Designing a nanobody against histidinol-phosphate aminotransferase

The target is histidinol-phosphate aminotransferase from Enterobacterales, an enzyme of histidine biosynthesis, possibly represented here by a single domain.

Target sequence: MDAALASLHDDAFVTYSKKSNDTSRQILLQALDALNLDYLPSEANFVFFKLNTPLAAFQQQMKQAGILVGRAFPPADDWCRISLGTPQEMTFVAHTLKQFRSQKQL

Starting nanobody: QVQLQESGGGLVQAGGSLRLSCAASGTVYIILRFGWYRQAPGKEREFVATIGRLGSTNYADSVKGRFTISRDNAKNTVYLQMNSLKPEDTAVYYCAVRVFGREIRTYWGQGTQVTVSS

The predicted pose of the binder on its target:
């Protein structure tokens, strides 16, 4: 709440947050693209992508790796939502997804 | 409805090259990825290559280093450059596109014959 109010009064902060969000989005999308996963184009602060396995199993695996992911289209169980964090956080997410693919878990 | 028009197939000597093209038209939703598949006589259709929205590519092991998939987003067209062709590459080649509208759907082209003579 307080950070949101501060950002409304600081054009430099708003501009920085948009650039950081765009960078984070591209990191995640480039990983999904490389993994041959279907994702929706968006300017939002989250990404929806299609899973080939049930979401519940994927959520458990991601949680064990320290990443919380959500449901994109309730009640569908084969779409995942990832909220965009910092570029460093998205780099970790991207690395984790690539590790899951190498282990045939994705 | 999406319609796919393939072209560029034909007869070529072993060691030669061909370039396949496939243009998508009609009611165009969000195009998620293009792919090429092939089916030789008496065999099941097999994966050849795919290319994603951001240009990431994946290839079957049998064609790596010889085939190159590319796309032109402005023309909604995918290409397959096939070099160093072998008789084993003889097949009908199918273009495929995955699109998102209300759901993800895959549309297939009619196929184009590639014949590689020894």
């Amino acid at each position: 709440m307080d950070a949101a109010l501060a950002s409304l009064h600081d054009d430099a902060f708003v501009t920085y947050s948009k650039k950081s969000n765009d960078t984070s989005r591209q990191i995640l999308l480039q990983a999904l693209d490389a993994l041959n996963l279907d994702y929706l184009p968006s300017e939002a602060n989250f990404v929806f992508f299609k899973l080939n396995t049930p979401l519940a199993a994927f959520q458990q695996q991601m949680k064990q790796a320290g990443i919380l992911v959500g449901r994109a289209f309730p009640p569908a169980d084969d779409w995942c939502r990832i909220s965009l964090g910092t570029p460093q956080e998205m780099t970790f997410v991207a690395h984790t997804l690539k590790q899951f693919r190498s282990q045939k878990q994705l | 409805q999406v319609q796919l028009q393939e072209s560029g197939g034909g007869l070529v000597q072993a060691g030669g090259s061909l370039r396949l093209s496939c243009a998508a038209s009609g009611t165009v939703y969000i195009i998620l990825r293009f792919g090429w598949y092939r089916q030789a006589p008496g065999k099941e259709r097999e994966f050849v290559a795919t290319i994603g929205r951001l240009g990431s590519t994946n290839y079957a092991d049998s064609v790596k280093g010889r085939f190159t998939i590319s796309r032109d987003n402005a023309k909604n067209t995918v290409y397959l450059q096939m070099n160093s062709l072998k008789p084993e590459d003889t097949a009908v080649y199918y273009c495929a596109v995955r699109v998102f509208g209300r759901e993800i759907r895959t549309y297939w082209g009619q196929g184009t014959q590639v014949t590689v003579s020894s």

The site runs from a target helix bearing Leu29, Gln30, Asp33 and Ala34 into a loop spanning Asn36 to Pro41, with Lys50 and Trp79 on nearby strands. Numbering is sequential along each chain and follows no antibody scheme. Nothing here has been made or assayed, so all structures and binding effects are predictions. Every swap is in the binder, and each variant is compared with the parent, the best design so far.

1. What happens on changing arginine 33 to serine and leucine 54 to valine? In CDR1, Arg33 hydrogen-bonds to target Asn36 and forms a salt bridge with Asp38. In CDR2, Leu54 lies against the target helix at Leu29, Gln30 and Asp33. Prediction: the variant scores far below the parent and has no reliable pose. Lost charge, shorter reach or both could be responsible.

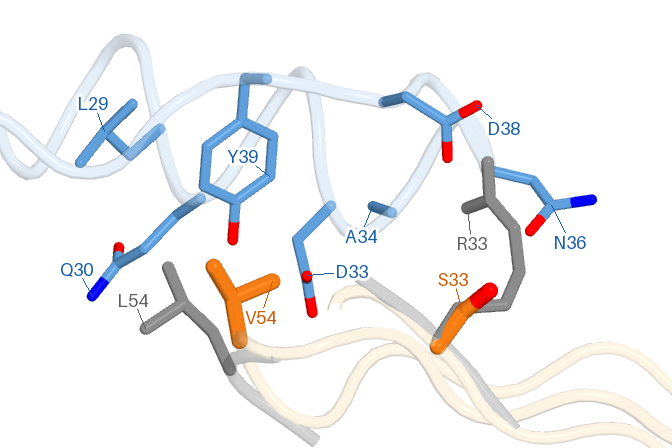
Arginine 33 to serine and leucine 54 to valine, overlaid on the parent's pose, with old side chains gray, new ones orange and target residues, including Asp33 and Asp38, blue. Dashes in these pictures mark polar contacts in a single prediction; some don't hold up in repeat predictions, and the text doesn't count them.

2. How about arginine 53 to leucine with phenylalanine 100 to leucine? Arg53 rests on target Tyr39 and Pro41, its backbone bonded to Asp33, while Phe100 in CDR3 touches target Leu40 and Trp79. Prediction: this pair outperforms the parent in silico and is carried forward. Leu53 keeps Pro41 and the backbone bond, and Leu100 keeps Leu40. Leucine may suit these nonpolar surfaces, though neither swap can be credited alone.

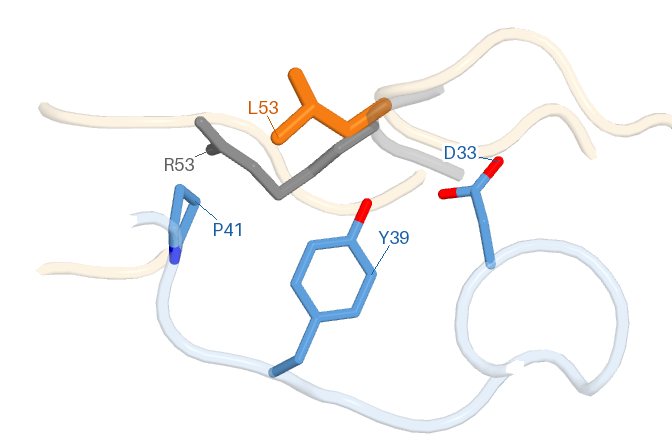
Arginine 53 to leucine, beside target Asp33, Tyr39 and Pro41.

3. What does isoleucine 104 to valine do? This CDR3 residue sits against target Asp38 and Trp79. Prediction: the variant underperforms badly in silico, and its placement becomes uncertain. Valine is just one carbon smaller, which suggests that the full reach of isoleucine matters here.

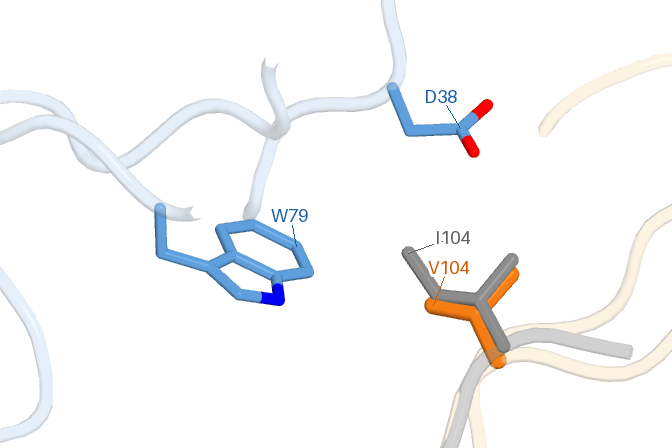
Isoleucine 104 to valine, near target Asp38 and Trp79.

4. Where do leucine 32 to phenylalanine and asparagine 58 to glutamate lead? Leu32 contacts target Asp38 and Pro41, while Asn58 only grazes target Ala34 and Asn36. Prediction: the design falls far below the parent, with no dependable binding geometry. A bulky ring and an added negative charge near an acidic site are both plausible causes.

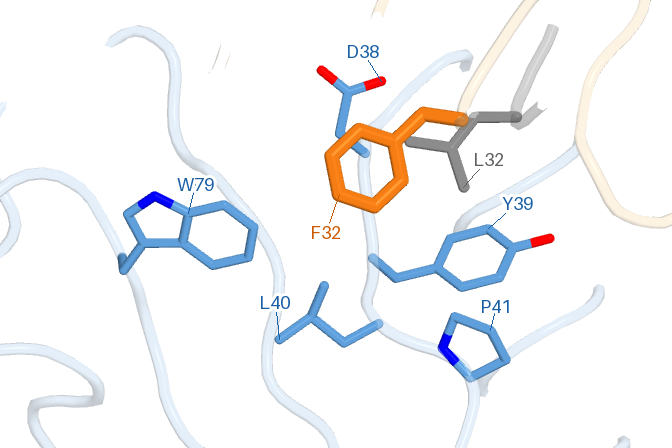
Leucine 32 to phenylalanine, with target Asp38 through Pro41 and Trp79.

5. What follows from arginine 33 to asparagine plus leucine 100 to valine? Arg33 engages target Asn36 and Asp38, and Leu100 leans on target Leu40. Prediction: a score far below the parent's, without a convincing pose. Asparagine can hydrogen-bond but cannot form a salt bridge, and valine may fall short of Leu40.

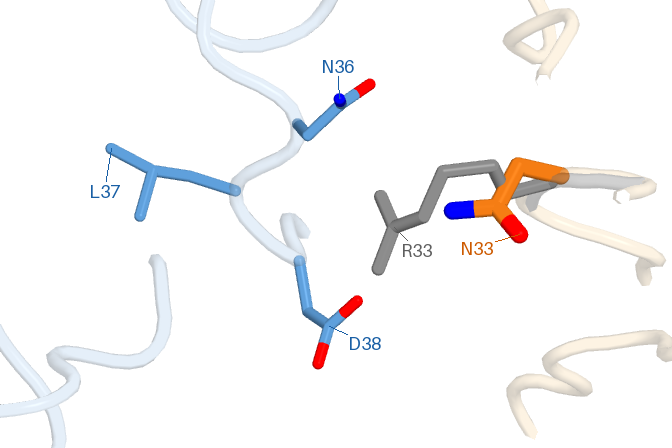
Arginine 33 to asparagine, overlaid on the parent's pose by target Asn36, Leu37 and Asp38.

6. How does leucine 54 to valine fare alongside arginine 98 to lysine? Leu54 covers the target helix, and Arg98 in CDR3 forms a salt bridge with target Asp38. Prediction: the variant heavily underperforms in silico and cannot be placed with confidence. Lysine preserves the charge, so the loss may reflect arginine's broader bonding head, leucine's shape or both.

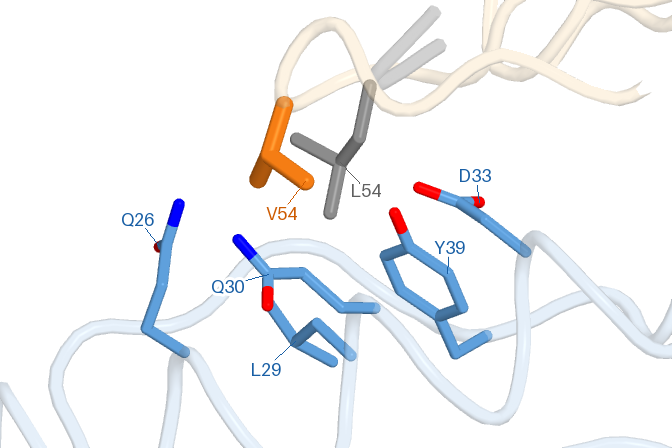
Leucine 54 to valine, facing target Leu29, Gln30 and Asp33.

7. What about leucine 32 to phenylalanine by itself? The parent's Leu32 touches target Asp38 and Pro41. Prediction: this swap alone scores far below the parent. Phe32 keeps Asp38 but trades Pro41 for Tyr39, which binder Leu53 now also reaches. The rigid ring may fit this loop poorly, and it could account for much of the loss in variant 4.

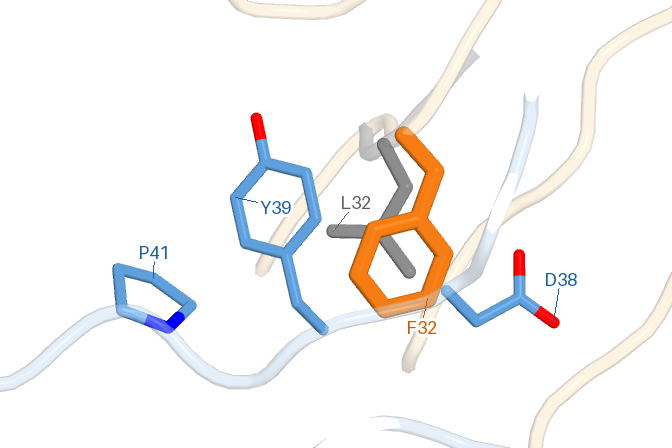
Leucine 32 to phenylalanine, beside target Asp38, Tyr39 and Pro41.

8. What is the effect of leucine 54 to isoleucine? Leu54 nestles against target Leu29, Gln30 and Asp33, and its backbone bonds to Asp33. Prediction: the isomer underperforms by a wide margin in silico. Ile54 retains Leu29 and Gln30, but binder positions 53, 54 and 55 all lose their backbone bonds to Asp33, despite some new contacts elsewhere. Branching next to the backbone, a trait valine shares, probably disturbs the loop's fit around that aspartate.

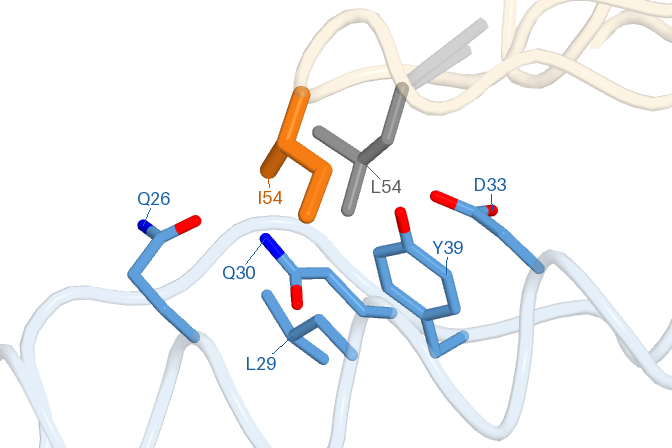
Leucine 54 to isoleucine, facing target Leu29, Gln30 and Asp33.

9. What comes of serine 56 to tyrosine with arginine 98 to tyrosine? Ser56 hydrogen-bonds to target Asp33 and the backbone of Ala34, while Arg98 pairs with target Asp38. Prediction: the variant scores far below the parent, and no trustworthy pose emerges. One ring may crowd the helix, and the other removes a positive charge.

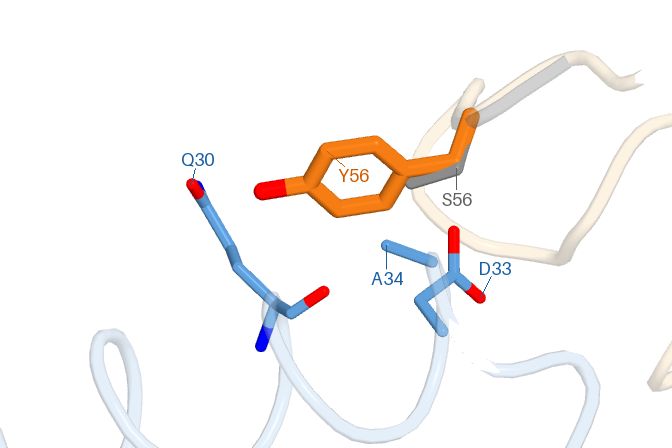
Serine 56 to tyrosine, overlaid on the parent's pose at target Gln30, Asp33 and Ala34.

10. How do leucine 32 to isoleucine and arginine 33 to lysine compare? Leu32 meets target Asp38 and Pro41, and Arg33 links target Asn36 and Asp38. Prediction: they underperform sharply in silico, leaving the pose unresolved. Both swaps preserve chemical class, so exact shape seems important at one or both positions.

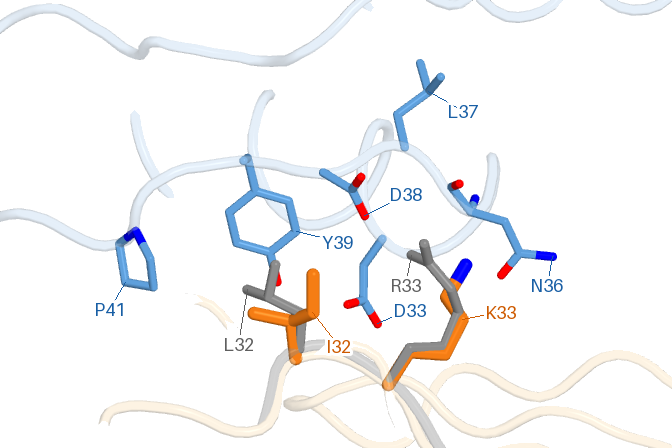
Leucine 32 to isoleucine and arginine 33 to lysine, overlaid on the parent's pose near target Asn36, Asp38 and Pro41.

11. And leucine 32 to methionine with glycine 55 to asparagine? Leu32 lies on target Asp38 and Pro41, and the Gly55 backbone bonds to target Asp33. Prediction: the variant scores above the parent and replaces it. Met32 touches Asp38 and Tyr39, binder Leu53 gains Tyr39, and Asn55 merely brushes Asp33. Phe32 has the same partners, so contacts alone do not explain the gain. Methionine's flexibility or the new asparagine may be responsible.

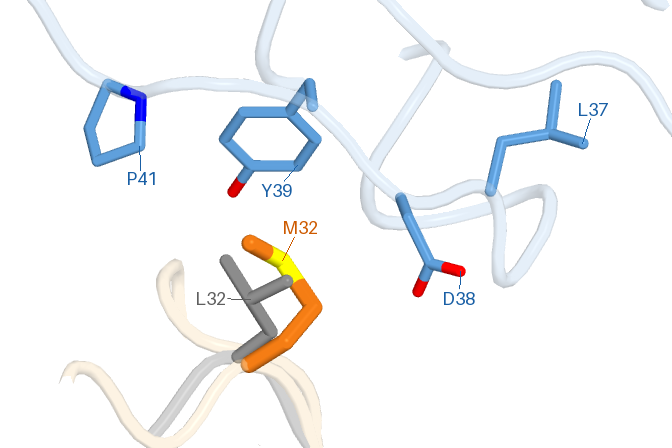
Leucine 32 to methionine, along target Leu37, Asp38, Tyr39 and Pro41.

12. What does asparagine 58 to glutamate do on its own? In this parent, Asn58 hydrogen-bonds to target Asn36. Prediction: it underperforms in silico. Glu58 finds no lasting partner, and binder Met32 loses Asp38. Binder Arg33 gives up its Asp38 salt bridge and bonds instead to the target's Asp33 backbone and Asn36 side chain. The added acid may unsettle that arginine.

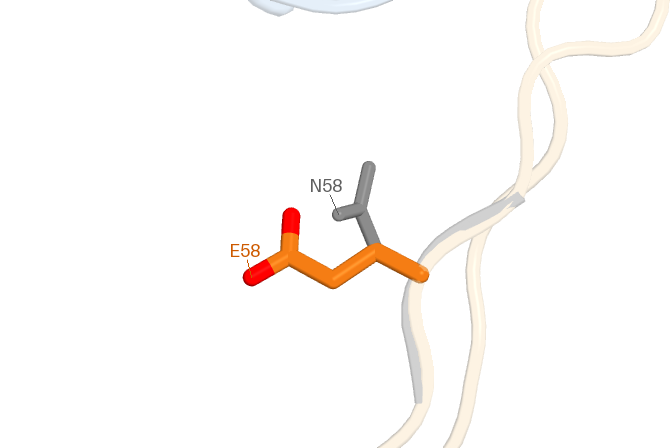
Asparagine 58 to glutamate, with the parent overlaid on the new pose and no target residue close enough to draw.

13. What if methionine 32 to asparagine accompanies asparagine 58 to glutamate? Met32 rests on target Asp38 and Tyr39, and Asn58 bonds to target Asn36. Prediction: the pair scores far below the parent, with no settled pose. The drop exceeds that of Glu58 alone, suggesting that a short polar side chain replaces methionine's packing poorly.

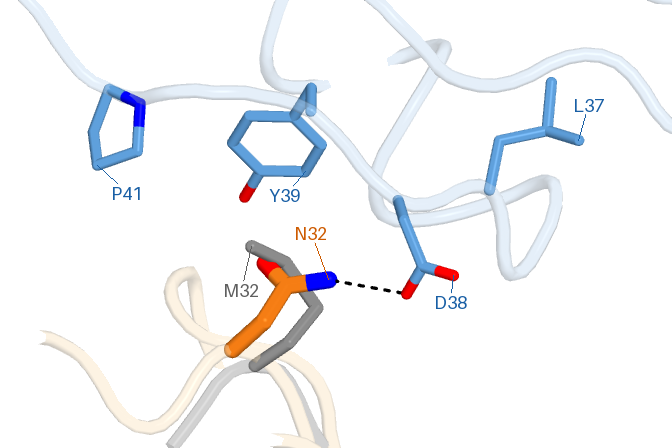
Methionine 32 to asparagine, near target Asp38, Tyr39 and Pro41.

14. How does the design respond to leucine 53 to phenylalanine and isoleucine 104 to aspartate? Leu53 covers target Tyr39 and Pro41, and Ile104 contacts target Asp38 and Trp79. Prediction: it underperforms severely in silico. Phe53 keeps Pro41 and its backbone bond to Asp33 but loses Tyr39, while Asp104 makes no stable contact. Repulsion from Asp38 and lost packing on Trp79 are likely contributors, though the ring may share the blame.

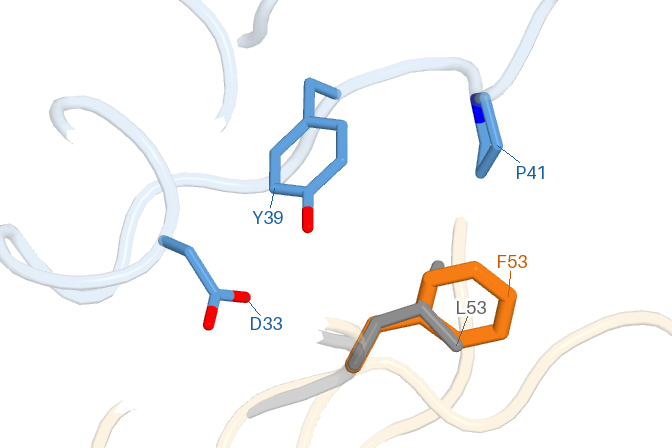
Leucine 53 to phenylalanine, beside target Asp33, Tyr39 and Pro41.

15. What about valine 28 to threonine? Val28 sits in CDR1 with no persistent target contact. Prediction: the variant outperforms in silico and becomes the parent. Thr28 also stays clear of the target, so the contacts offer no explanation. An indirect effect on loop shape is possible.

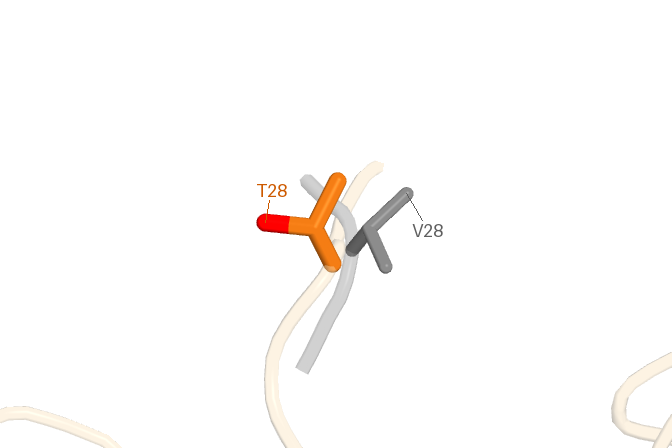
Valine 28 to threonine, with no target residue close enough to draw.

16. What results from arginine 33 to phenylalanine and arginine 98 to serine? Both arginines form salt bridges with target Asp38, and Arg33 also bonds to the target's Asn36 backbone. Prediction: the score drops far below the parent's, and the binder has no credible placement. Depriving Asp38 of both positive partners is the likely reason.

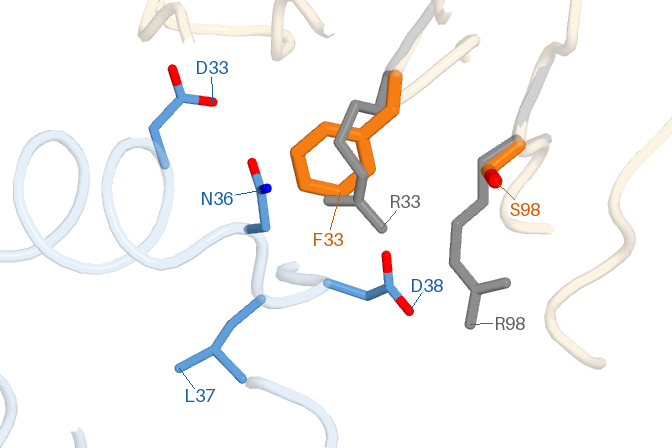
Arginine 33 to phenylalanine and arginine 98 to serine, overlaid on the parent's pose near target Asn36 and Asp38.

17. What do glycine 52 to alanine and leucine 53 to methionine bring? Gly52 skims target Asp33, and Leu53 contacts target Asp33, Tyr39 and Pro41. Prediction: together they score far below the parent. Ala52 presses on Asp33 and Met53 keeps leucine's partners, but binder Met32 and Leu54 lose Tyr39, and Asn58 loses Asn36. The added methyl may displace CDR2, although its effect is not separated from methionine's.

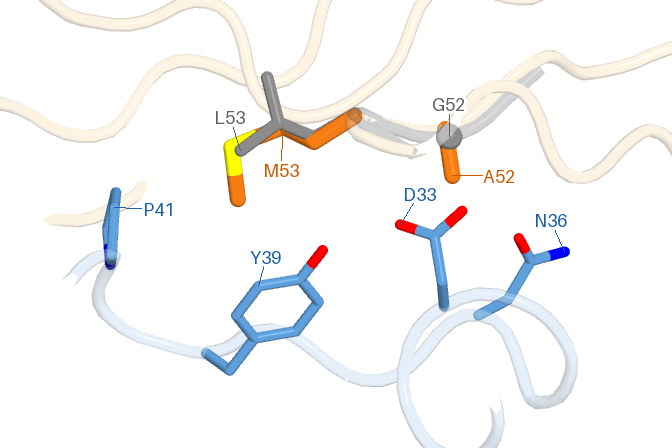
Glycine 52 to alanine and leucine 53 to methionine, with target Asp33, Asn36, Tyr39 and Pro41.

The best design overall is variant 15, which carries Thr28, Met32, Leu53, Asn55 and Leu100. It scores far above the starting nanobody, with moderate confidence in the modelled interface.

Final nanobody: QVQLQESGGGLVQAGGSLRLSCAASGTTYIIMRFGWYRQAPGKEREFVATIGLLNSTNYADSVKGRFTISRDNAKNTVYLQMNSLKPEDTAVYYCAVRVLGREIRTYWGQGTQVTVSS

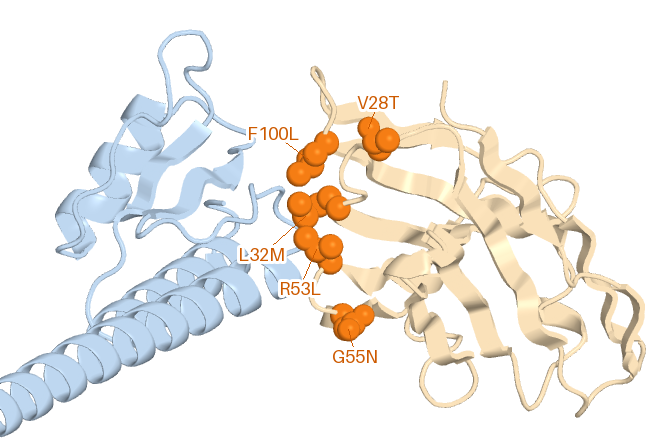
The final complex, with the target pale blue, the binder pale orange and side chains that differ from the start as orange spheres.

The predictions favor a binder organized around two target aspartates. Asp33 takes backbone hydrogen bonds from binder positions 53 to 56, supported by a small hydroxyl-bearing Ser56 and by Leu54 on the helix. Asp38 pairs with binder Arg33 and Arg98, although these were only ever replaced alongside another swap. Neutral Asn58 supplies a hydrogen bond to target Asn36.

Around these polar anchors, the favored side chains are nonpolar and nonaromatic: binder Ile30, Met32 and Leu53 over target Tyr39 and Pro41, Leu100 now beside target Asp38, and Ile104 reaching target Lys50 and Trp79. Single swaps argue against phenylalanine at binder position 32, isoleucine at 54, glutamate at 58 and valine at 104. Paired swaps caution, less firmly, against replacing either arginine, enlarging positions 52 or 56, or placing an acid at 104.